# A minibinder for a bacterial DUF1810 domain-containing protein

Target sequence: MSNEPPDPYNLDRFVQAQASDYERALGELRTGKKRTHWMWYILPQLQGLGSSGMSTFYAIKSLAEARAYIEHPLLGPRLKECVAALNALPGASATQVLGDVDAAKFRSCLTLFSQVEGQQSLFGQALNRYYQGEPDRQTLALLAAQRGEPGEA

Starting binder: QSMEKLIKLLKKFLEAIRGYKGIHIKPVIISLENFIKKGEKGEAISAEMYSDLIEVLEKFDFPPIKVDRDKLIELLKKFLKKVEEKEEAQ

This is the structural model for those sequences.
Amino acid sequence: MSNEPPDPYNLDRFVQAQASDYERALGELRTGKKRTHWMWYILPQLQGLGSSGMSTFYAIKSLAEARAYIEHPLLGPRLKECVAALNALPGASATQVLGDVDAAKFRSCLTLFSQVEGQQSLFGQALNRYYQGEPDRQTLALLAAQRGEPGEA
Amino acid sequence: QSMEKLIKLLKKFLEAIRGYKGIHIKPVIISLENFIKKGEKGEAISAEMYSDLIEVLEKFDFPPIKVDRDKLIELLKKFLKKVEEKEEAQ
């Protein structure tokens, strides 16, 4: 018990999901074209935005979970590696790289993690590059609603 | 190609996969159930909901019923195309 770090958010679900296809996903991002389906667990978004079982299963439930994800010794570096790869692409739009639906999910992902690491972070830089600095308003609204819940402060 | 036919085919597919194993089987079943429920209520299904289900079905190979999966994907894409055209016009 005390020798194993707790996983209160079950972040292991992301570790398991990425085990077989992380390098493929990163390679696709580096070449500027997403070709296979991995969005749910490599560029995750806040709970309440998607309705599918896959979206719900991989939804990040709170800022606290998002912070734990970033601090995770495997998942945090991997997320930053993927966003850095996207930021390094020459001239492509998010839609050209990801498609319309996943471009919207990417904006939501960036917005969530920019709330953890700030506007000058890699995530804020990606929002500037791909979305003219405009965050996903639905993600912000959902986070604001969580701040008003009992036990928040 | 009617919504009733799509829902009937999705229900058959759902029943065929209930015994499958893996970390994603439960999320896949839930994805199918959510879509079927909304379709049965006659509610409008968004482009995002079609795309989400298509992505789920394309992710996994589902042997030995891959042919049935492929037929479902093709049908879902036809519905998605129509919805996308309508949403863009608005």
């Amino acid at each position: 018990m005390s020798n194993e770090p707790p996983d209160p958010y079950n972040l292991d679900r992301f570790v398991q999901a990425q085990a077989s296809d992380y390098e493929r996903a990163l390679g696709e991002l580096r070449t500027g074209k997403k070709r296979t389906h991995w969005m749910w667990y490599i560029l995750p978004q806040l709970q309440g935005l998607g309705s599918s079982g896959m979206s719900t299963f991989y939804a990040i439930k709170s800022l606290a979970e998002a912070r734990a994800y970033i601090e995770h010794p495997l998942l945090g570096p991997r997320l930053k590696e993927c966003v850095a790869a996207l930021n390094a692409l020459p001239g492509a739009s998010a839609t050209q790289v990801l498609g319309d639906v996943d471009a919207a999910k990417f904006r939501s992902c960036l917005t969530l993690f920019s709330q953890v690491e700030g506007q000058q972070s890699l995530f804020g830089q990606a929002l500037n590059r791909y979305y003219q600095g405009e965050p996903d308003r639905q993600t912000l609204a959902l986070l604001a609603a969580q701040r008003g819940e009992p036990g928040e402060a | 190609q009617s919504m009733e036919k799509l829902i009937k085919l999705l229900k058959k597919f759902l029943e065929a996969i209930r015994g499958y194993k893996g970390i994603h089987i439960k999320p896949v079943i839930i994805s199918l159930e959510n879509f079927i429920k909304k379709g049965e209520k006659g509610e409008a299904i968004s482009a995002e909901m079609y795309s989400d289900l298509i992505e789920v079905l394309e992710k996994f190979d589902f042997p030995p019923i891959k042919v049935d999966r492929d037929k479902l994907i093709e049908l879902l894409k036809k519905f998605l195309k129509k919805v996308e055209e309508k949403e863009e016009a608005q």

All structures and binding effects described here are computed estimates, and confirming them would take experiments.

## Around the target's M54

The first candidate changed I to V at position 23 and H to K at position 24, and the modelled interface deteriorated. In this binder loop, I23 had rested against the target's Q16 and F57, while H24 lay against M54 and Y58 and hydrogen-bonded to Y58. The shorter valine only grazed the target's Q16, and the lysine only grazed S20. Either loss could have been responsible.

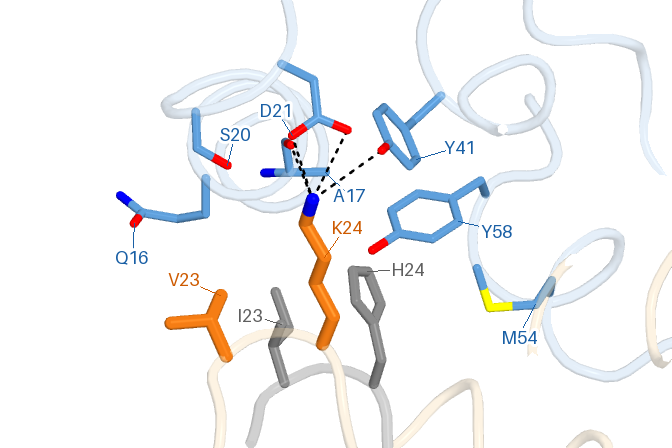
I to V at position 23 and H to K at position 24, with old side chains gray, new ones orange and target residues, including Q16, M54 and Y58, blue. The close-ups each come from a single predicted structure, whose polar contacts are dashed; some don't hold up in repeat predictions, and the text doesn't count them.

Changing P to N at position 27, in helix 2, left the modelled interface about level. Proline had sat against the target's M54 and F57. Asparagine kept M54 and hydrogen-bonded to Y58, but the binder's H24 lost its own bond to that tyrosine. The gains and losses appeared to cancel.

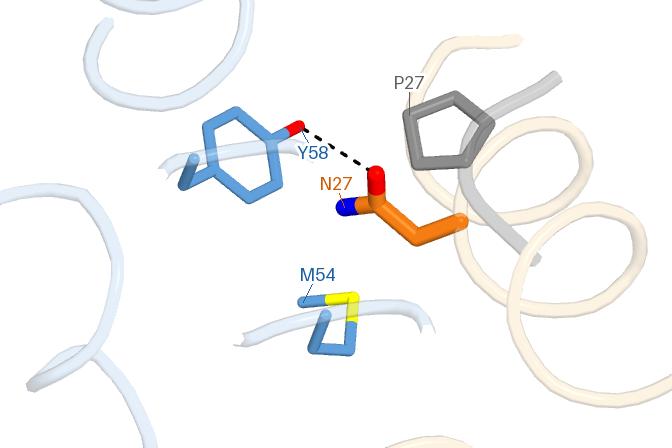
P to N at position 27 beside the target's M54 and Y58, with the old binder laid onto the new pose.

With M to K at position 49 and F to Q at position 60, the modelled interface deteriorated sharply. The binder's M49 had only brushed the target's S51, while F60 had lain against M54. The candidate could not be placed reliably on the target. Losing a hydrophobic ring was a plausible cause, though the new lysine may also have mattered.

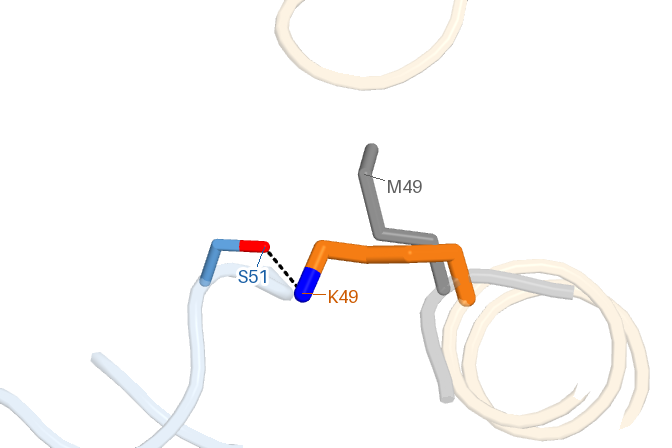
M to K at position 49, with the target's S51.

The modelled interface also deteriorated with P to E at position 27. Like asparagine, glutamate touched the target's M54, hydrogen-bonded to Y58 and gave up F57. The binder's S31 also lost its bond to the backbone of the target's M54. Since the neutral amide had been tolerated, a charge may have been harder to accommodate on this largely nonpolar patch.

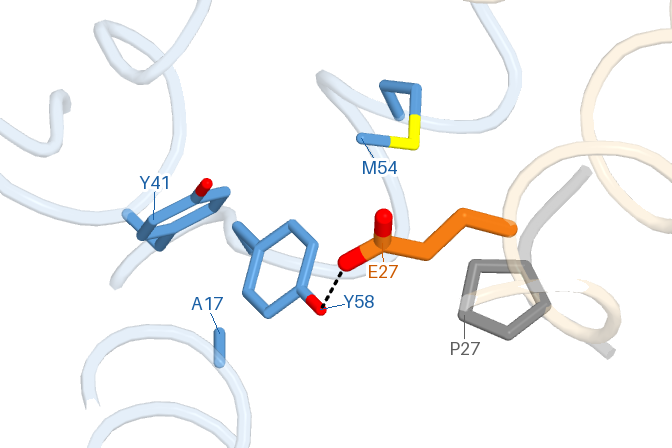
P to E at position 27 near the target's M54 and Y58, with the old binder laid onto the new pose.

## Helix 2 and the middle of helix 3

Pairing I to N at position 23 with E to F at position 55 made the modelled interface deteriorate severely. The binder's E55, in helix 3, had lain against the target's H37 and W40 and formed a salt bridge with K105, despite sitting near the like-charged D102. No dependable pose emerged. The candidate had removed both that charge and the hydrophobic side chain facing the target's F57, so the blame could not be divided.

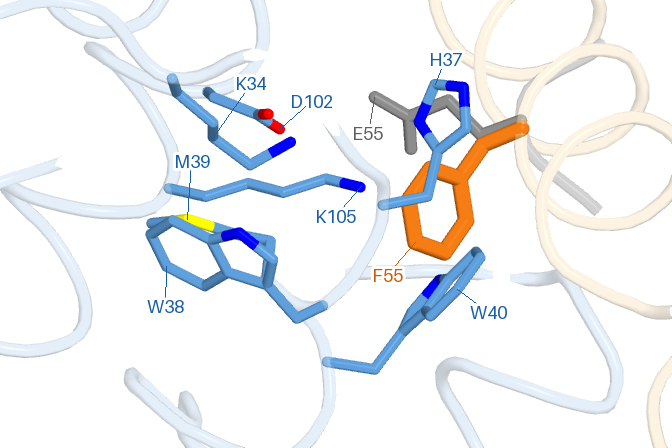
E to F at position 55, laid onto the earlier design's pose, with target residues including H37, W40, D102 and K105.

The next candidate combined S to Y at position 31 with E to N at position 55, and the modelled interface again deteriorated sharply. Its placement was too uncertain to read new contacts. The binder's small S31 had hydrogen-bonded to the backbone of the target's G53 and M54, where a tyrosine may not have fitted. Asparagine at 55 also offered less surface for the target's rings.

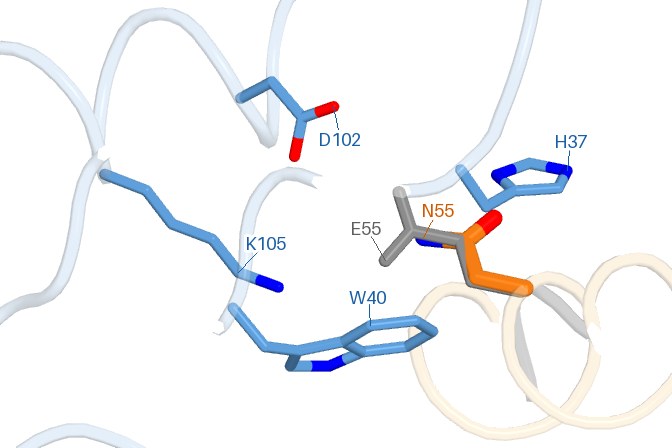
E to N at position 55, laid onto the earlier design's pose, with the target's H37, W40, D102 and K105.

After a change of F to M at position 35, the modelled interface improved. Neither side chain made a lasting target contact from this helix 2 position. Elsewhere, the binder's P27 gained contact with the target's G53, S31 lost a backbone bond, and E84 and E88 came near the target's like-charged D100. These shifts did not explain the gain, which may have come from packing within the binder. The candidate became the running best.

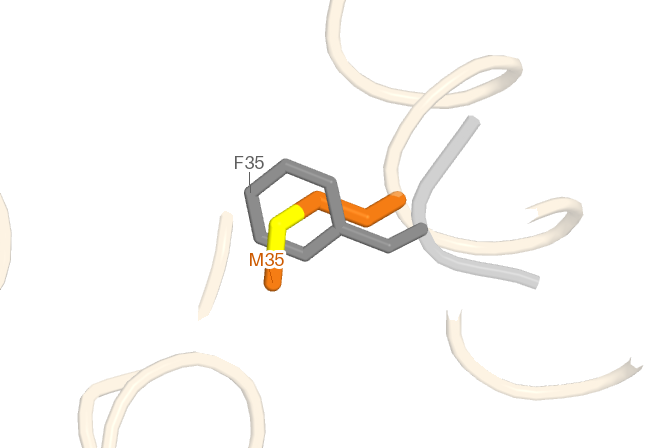
F to M at position 35, with no target residue close enough to be drawn.

I to T at position 30, together with D to Q at position 52, brought a large deterioration in the modelled interface. In the running best, I30 lay against the target's G53, while D52 hydrogen-bonded to W40, S52 and S55 and formed a salt bridge with K105. The candidate had no trustworthy pose. A longer, neutral glutamine may have disrupted that polar network, although threonine also removed hydrophobic bulk.

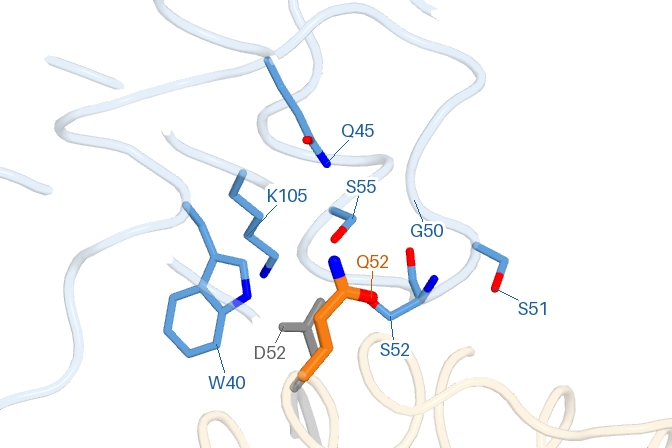
D to Q at position 52, laid onto the earlier design's pose, with target residues including W40, S52, S55 and K105.

The modelled interface deteriorated heavily with K to A at position 26, in helix 2. Lysine had made no consistent target contact. Alanine touched the target's F57, while the binder's I23 lost that ring. So small an exchange did not account for the size of the drop.

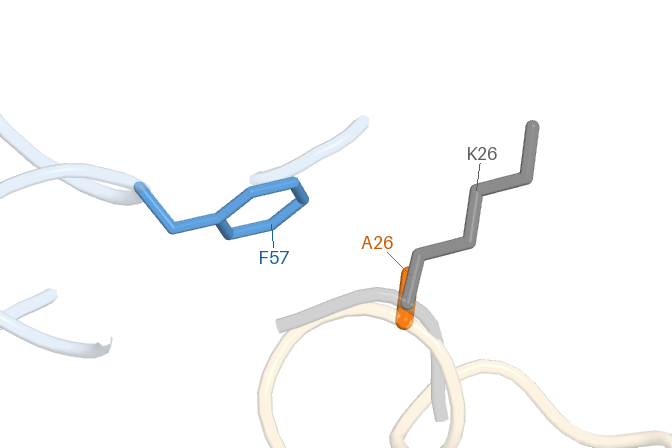
K to A at position 26 beside the target's F57, with the old binder laid onto the new pose.

## Helix 3 and its flanking contacts

When K changed to N at position 59, the modelled interface deteriorated. From helix 3, lysine had formed a salt bridge with the target's D21 and hydrogen bonds with Y41 and the H37 backbone, though it lay near the positive R24. The shorter asparagine touched and hydrogen-bonded to H37 alone. It may have offered too little in return for the lost reach.

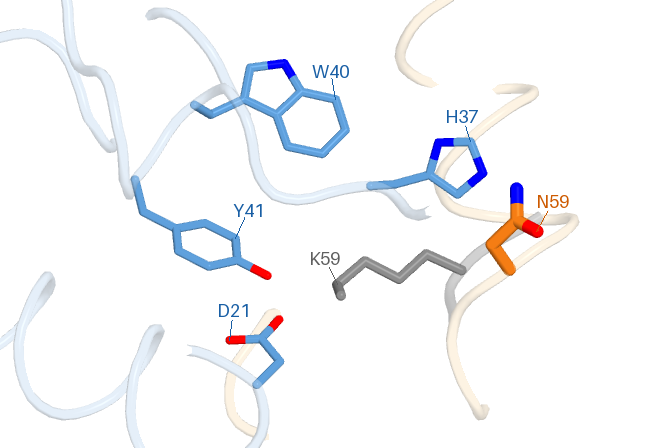
K to N at position 59, with the target's D21, H37, W40 and Y41.

A candidate carrying E to W at position 55 and L to F at position 80 saw the modelled interface deteriorate. Tryptophan kept contact with the target's H37 and W40 and added a hydrogen bond to H37, but the pose shifted. In helix 4, phenylalanine lost leucine's faint contact with the target's V101. Either bulky ring might have caused the shift.

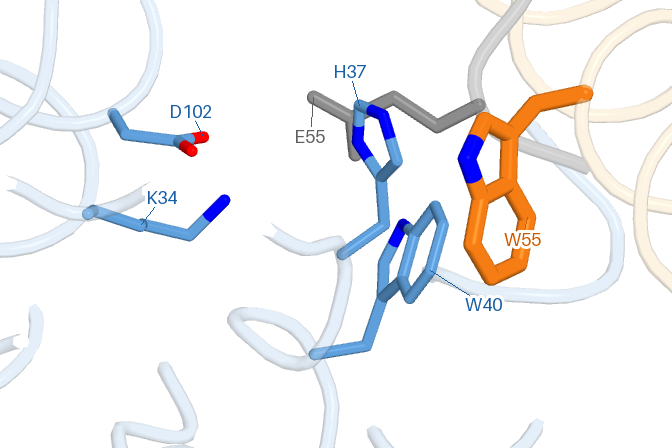
E to W at position 55, with the target's K34, H37, W40 and D102.

D to Q at position 52 was then paired with F to L at position 60, and the modelled interface deteriorated severely. No reliable pose remained to show what replaced the aspartate's network or the phenylalanine's contact with the target's M54. Both positions had featured in earlier large losses, but neither had been changed alone.

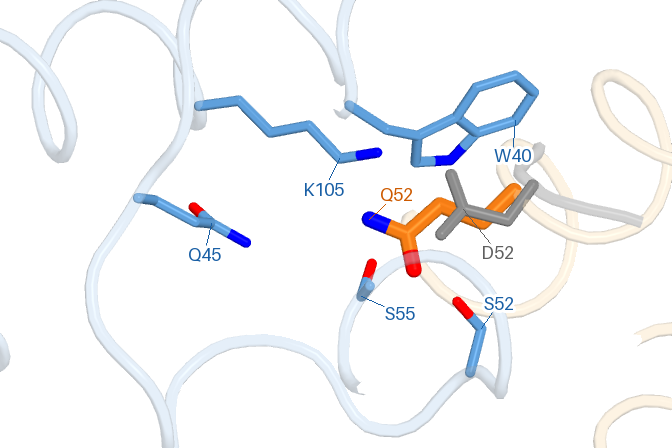
D to Q at position 52, laid onto the earlier design's pose, with the target's W40, Q45, S52, S55 and K105.

Changing N to V at position 34 and E to D at position 84 caused the modelled interface to deteriorate. Valine could not make the side-chain hydrogen bond that the binder's N34 had offered the backbone of the target's S51, and the binder's E48 lost a bond to the target's S52. Aspartate at 84 stayed clear of the target's D100, but any relief from repulsion was apparently outweighed.

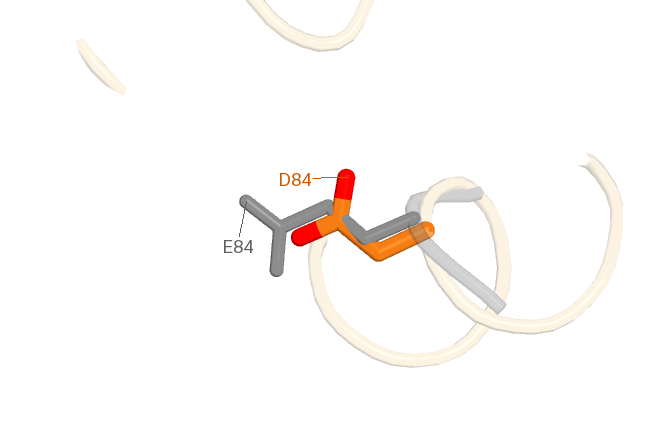
E to D at position 84, with the old binder laid onto the new pose and no target residue near enough to draw.

With A to R at position 47 and K to H at position 59, the modelled interface improved. Arginine made no stable target contact, where alanine had skimmed the target's V101. Histidine lay against the target's H37, giving up both the D21 salt bridge and the closeness to R24. The binder's loop gained contacts with the target's Q16, A17 and Y41, but it had done so with asparagine at 59 too. Ring-to-ring contact may have made the difference, or the arginine may have helped indirectly. Both changes entered the running best.

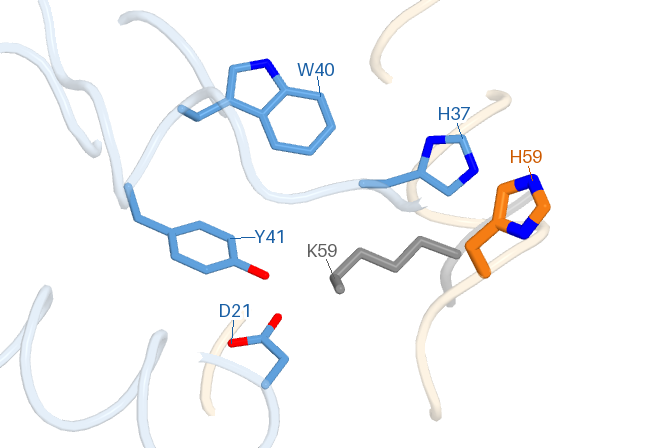
K to H at position 59, with the target's D21, H37, W40 and Y41.

## Around the target's S51 and W40

S to K at position 46, in a binder loop, left the modelled interface essentially unchanged. Serine had hydrogen-bonded to the target's S51, which lysine merely brushed. The bond seemed dispensable, but the running best kept its serine.

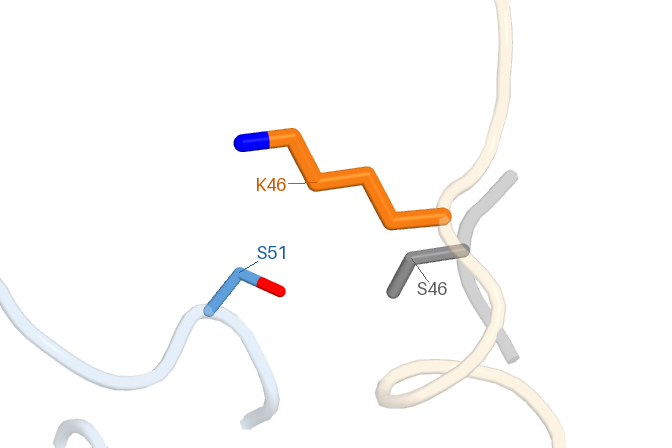
S to K at position 46, with the target's S51.

The modelled interface improved with M to E at position 49 and E to M at position 55. Glutamate at 49 only skimmed the target's S51 and S52, while the neighbouring binder residue E48 gained contact with S51. Methionine at 55 lost glutamate's hydrogen bond to the target's H37 but still lay against H37 and W40. A flexible, nonpolar chain may have suited those rings, although neither change was tested alone. This candidate became the running best.

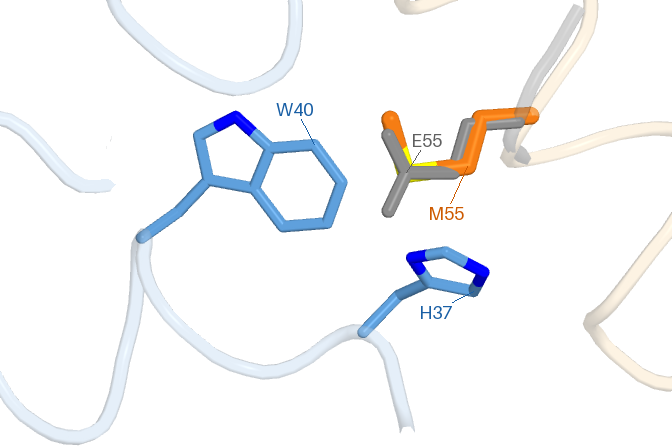
E to M at position 55, with the target's H37 and W40.

Combining P to A at position 27 with D to Y at position 52 produced a steep deterioration in the modelled interface. Alanine preserved the contacts with the target's M54 and F57. Tyrosine lost the hydrogen bonds to the target's W40 and S52 and instead lay against S52 and M54. The binder's V56 lost the target's M54, and S31 lost its bond to the G53 backbone. This suggested crowding by the tyrosine, without excluding an effect of removing proline.

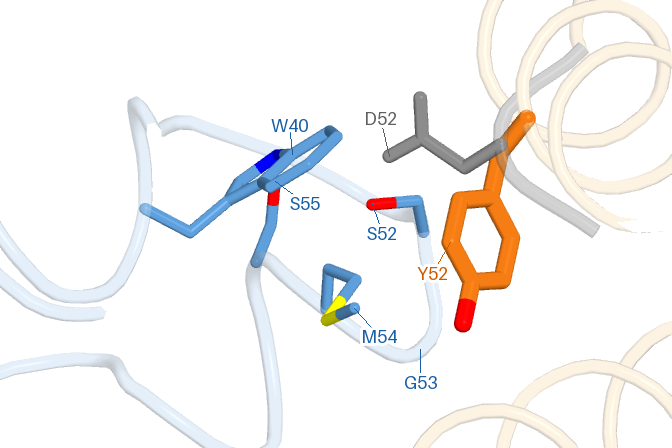
D to Y at position 52, with the target's W40, S52, G53, M54 and S55.

## The assembled interface

The best design overall carried F to M at position 35, A to R at position 47, M to E at position 49, E to M at position 55 and K to H at position 59. Its modelled interface was confidently predicted and had improved greatly over the start.

Final binder: QSMEKLIKLLKKFLEAIRGYKGIHIKPVIISLENMIKKGEKGEAISREEYSDLIMVLEHFDFPPIKVDRDKLIELLKKFLKKVEEKEEAQ

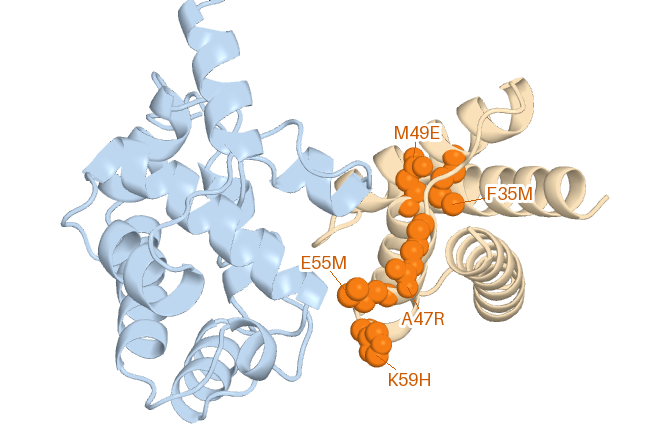
The whole final complex, with the target pale blue, the binder pale orange and side chains that differ from the start as orange spheres.

## What the target wants

The predictions favored mostly nonpolar cover for the target's helical patch. The binder's I23 met the target's Q16 and A17, H24 met Y41, M54 and Y58, and P27, I30 and V56 covered G53, M54 and F57 between them. Position 27 tolerated a neutral amide better than an acid. K26, which ended up against the target's F57, was best left in place.

Around the target's G50 to S55, the models favored hydrogen-bonding side chains: a small S31 at the G53 backbone, E48 at the serines, and a short, acidic D52 at W40 and S52. Every candidate that replaced D52 deteriorated greatly, though always alongside another change.

Against the target's H37 and W40, the favored design placed a flexible M55 and an aromatic F60, with H59 also touching H37. The starting salt bridges were absent from this final model. The predictions argued against asparagine at 59 and, less certainly because the changes came in pairs, against large rings at 31, 52 or 55 and against giving up I23 or F60.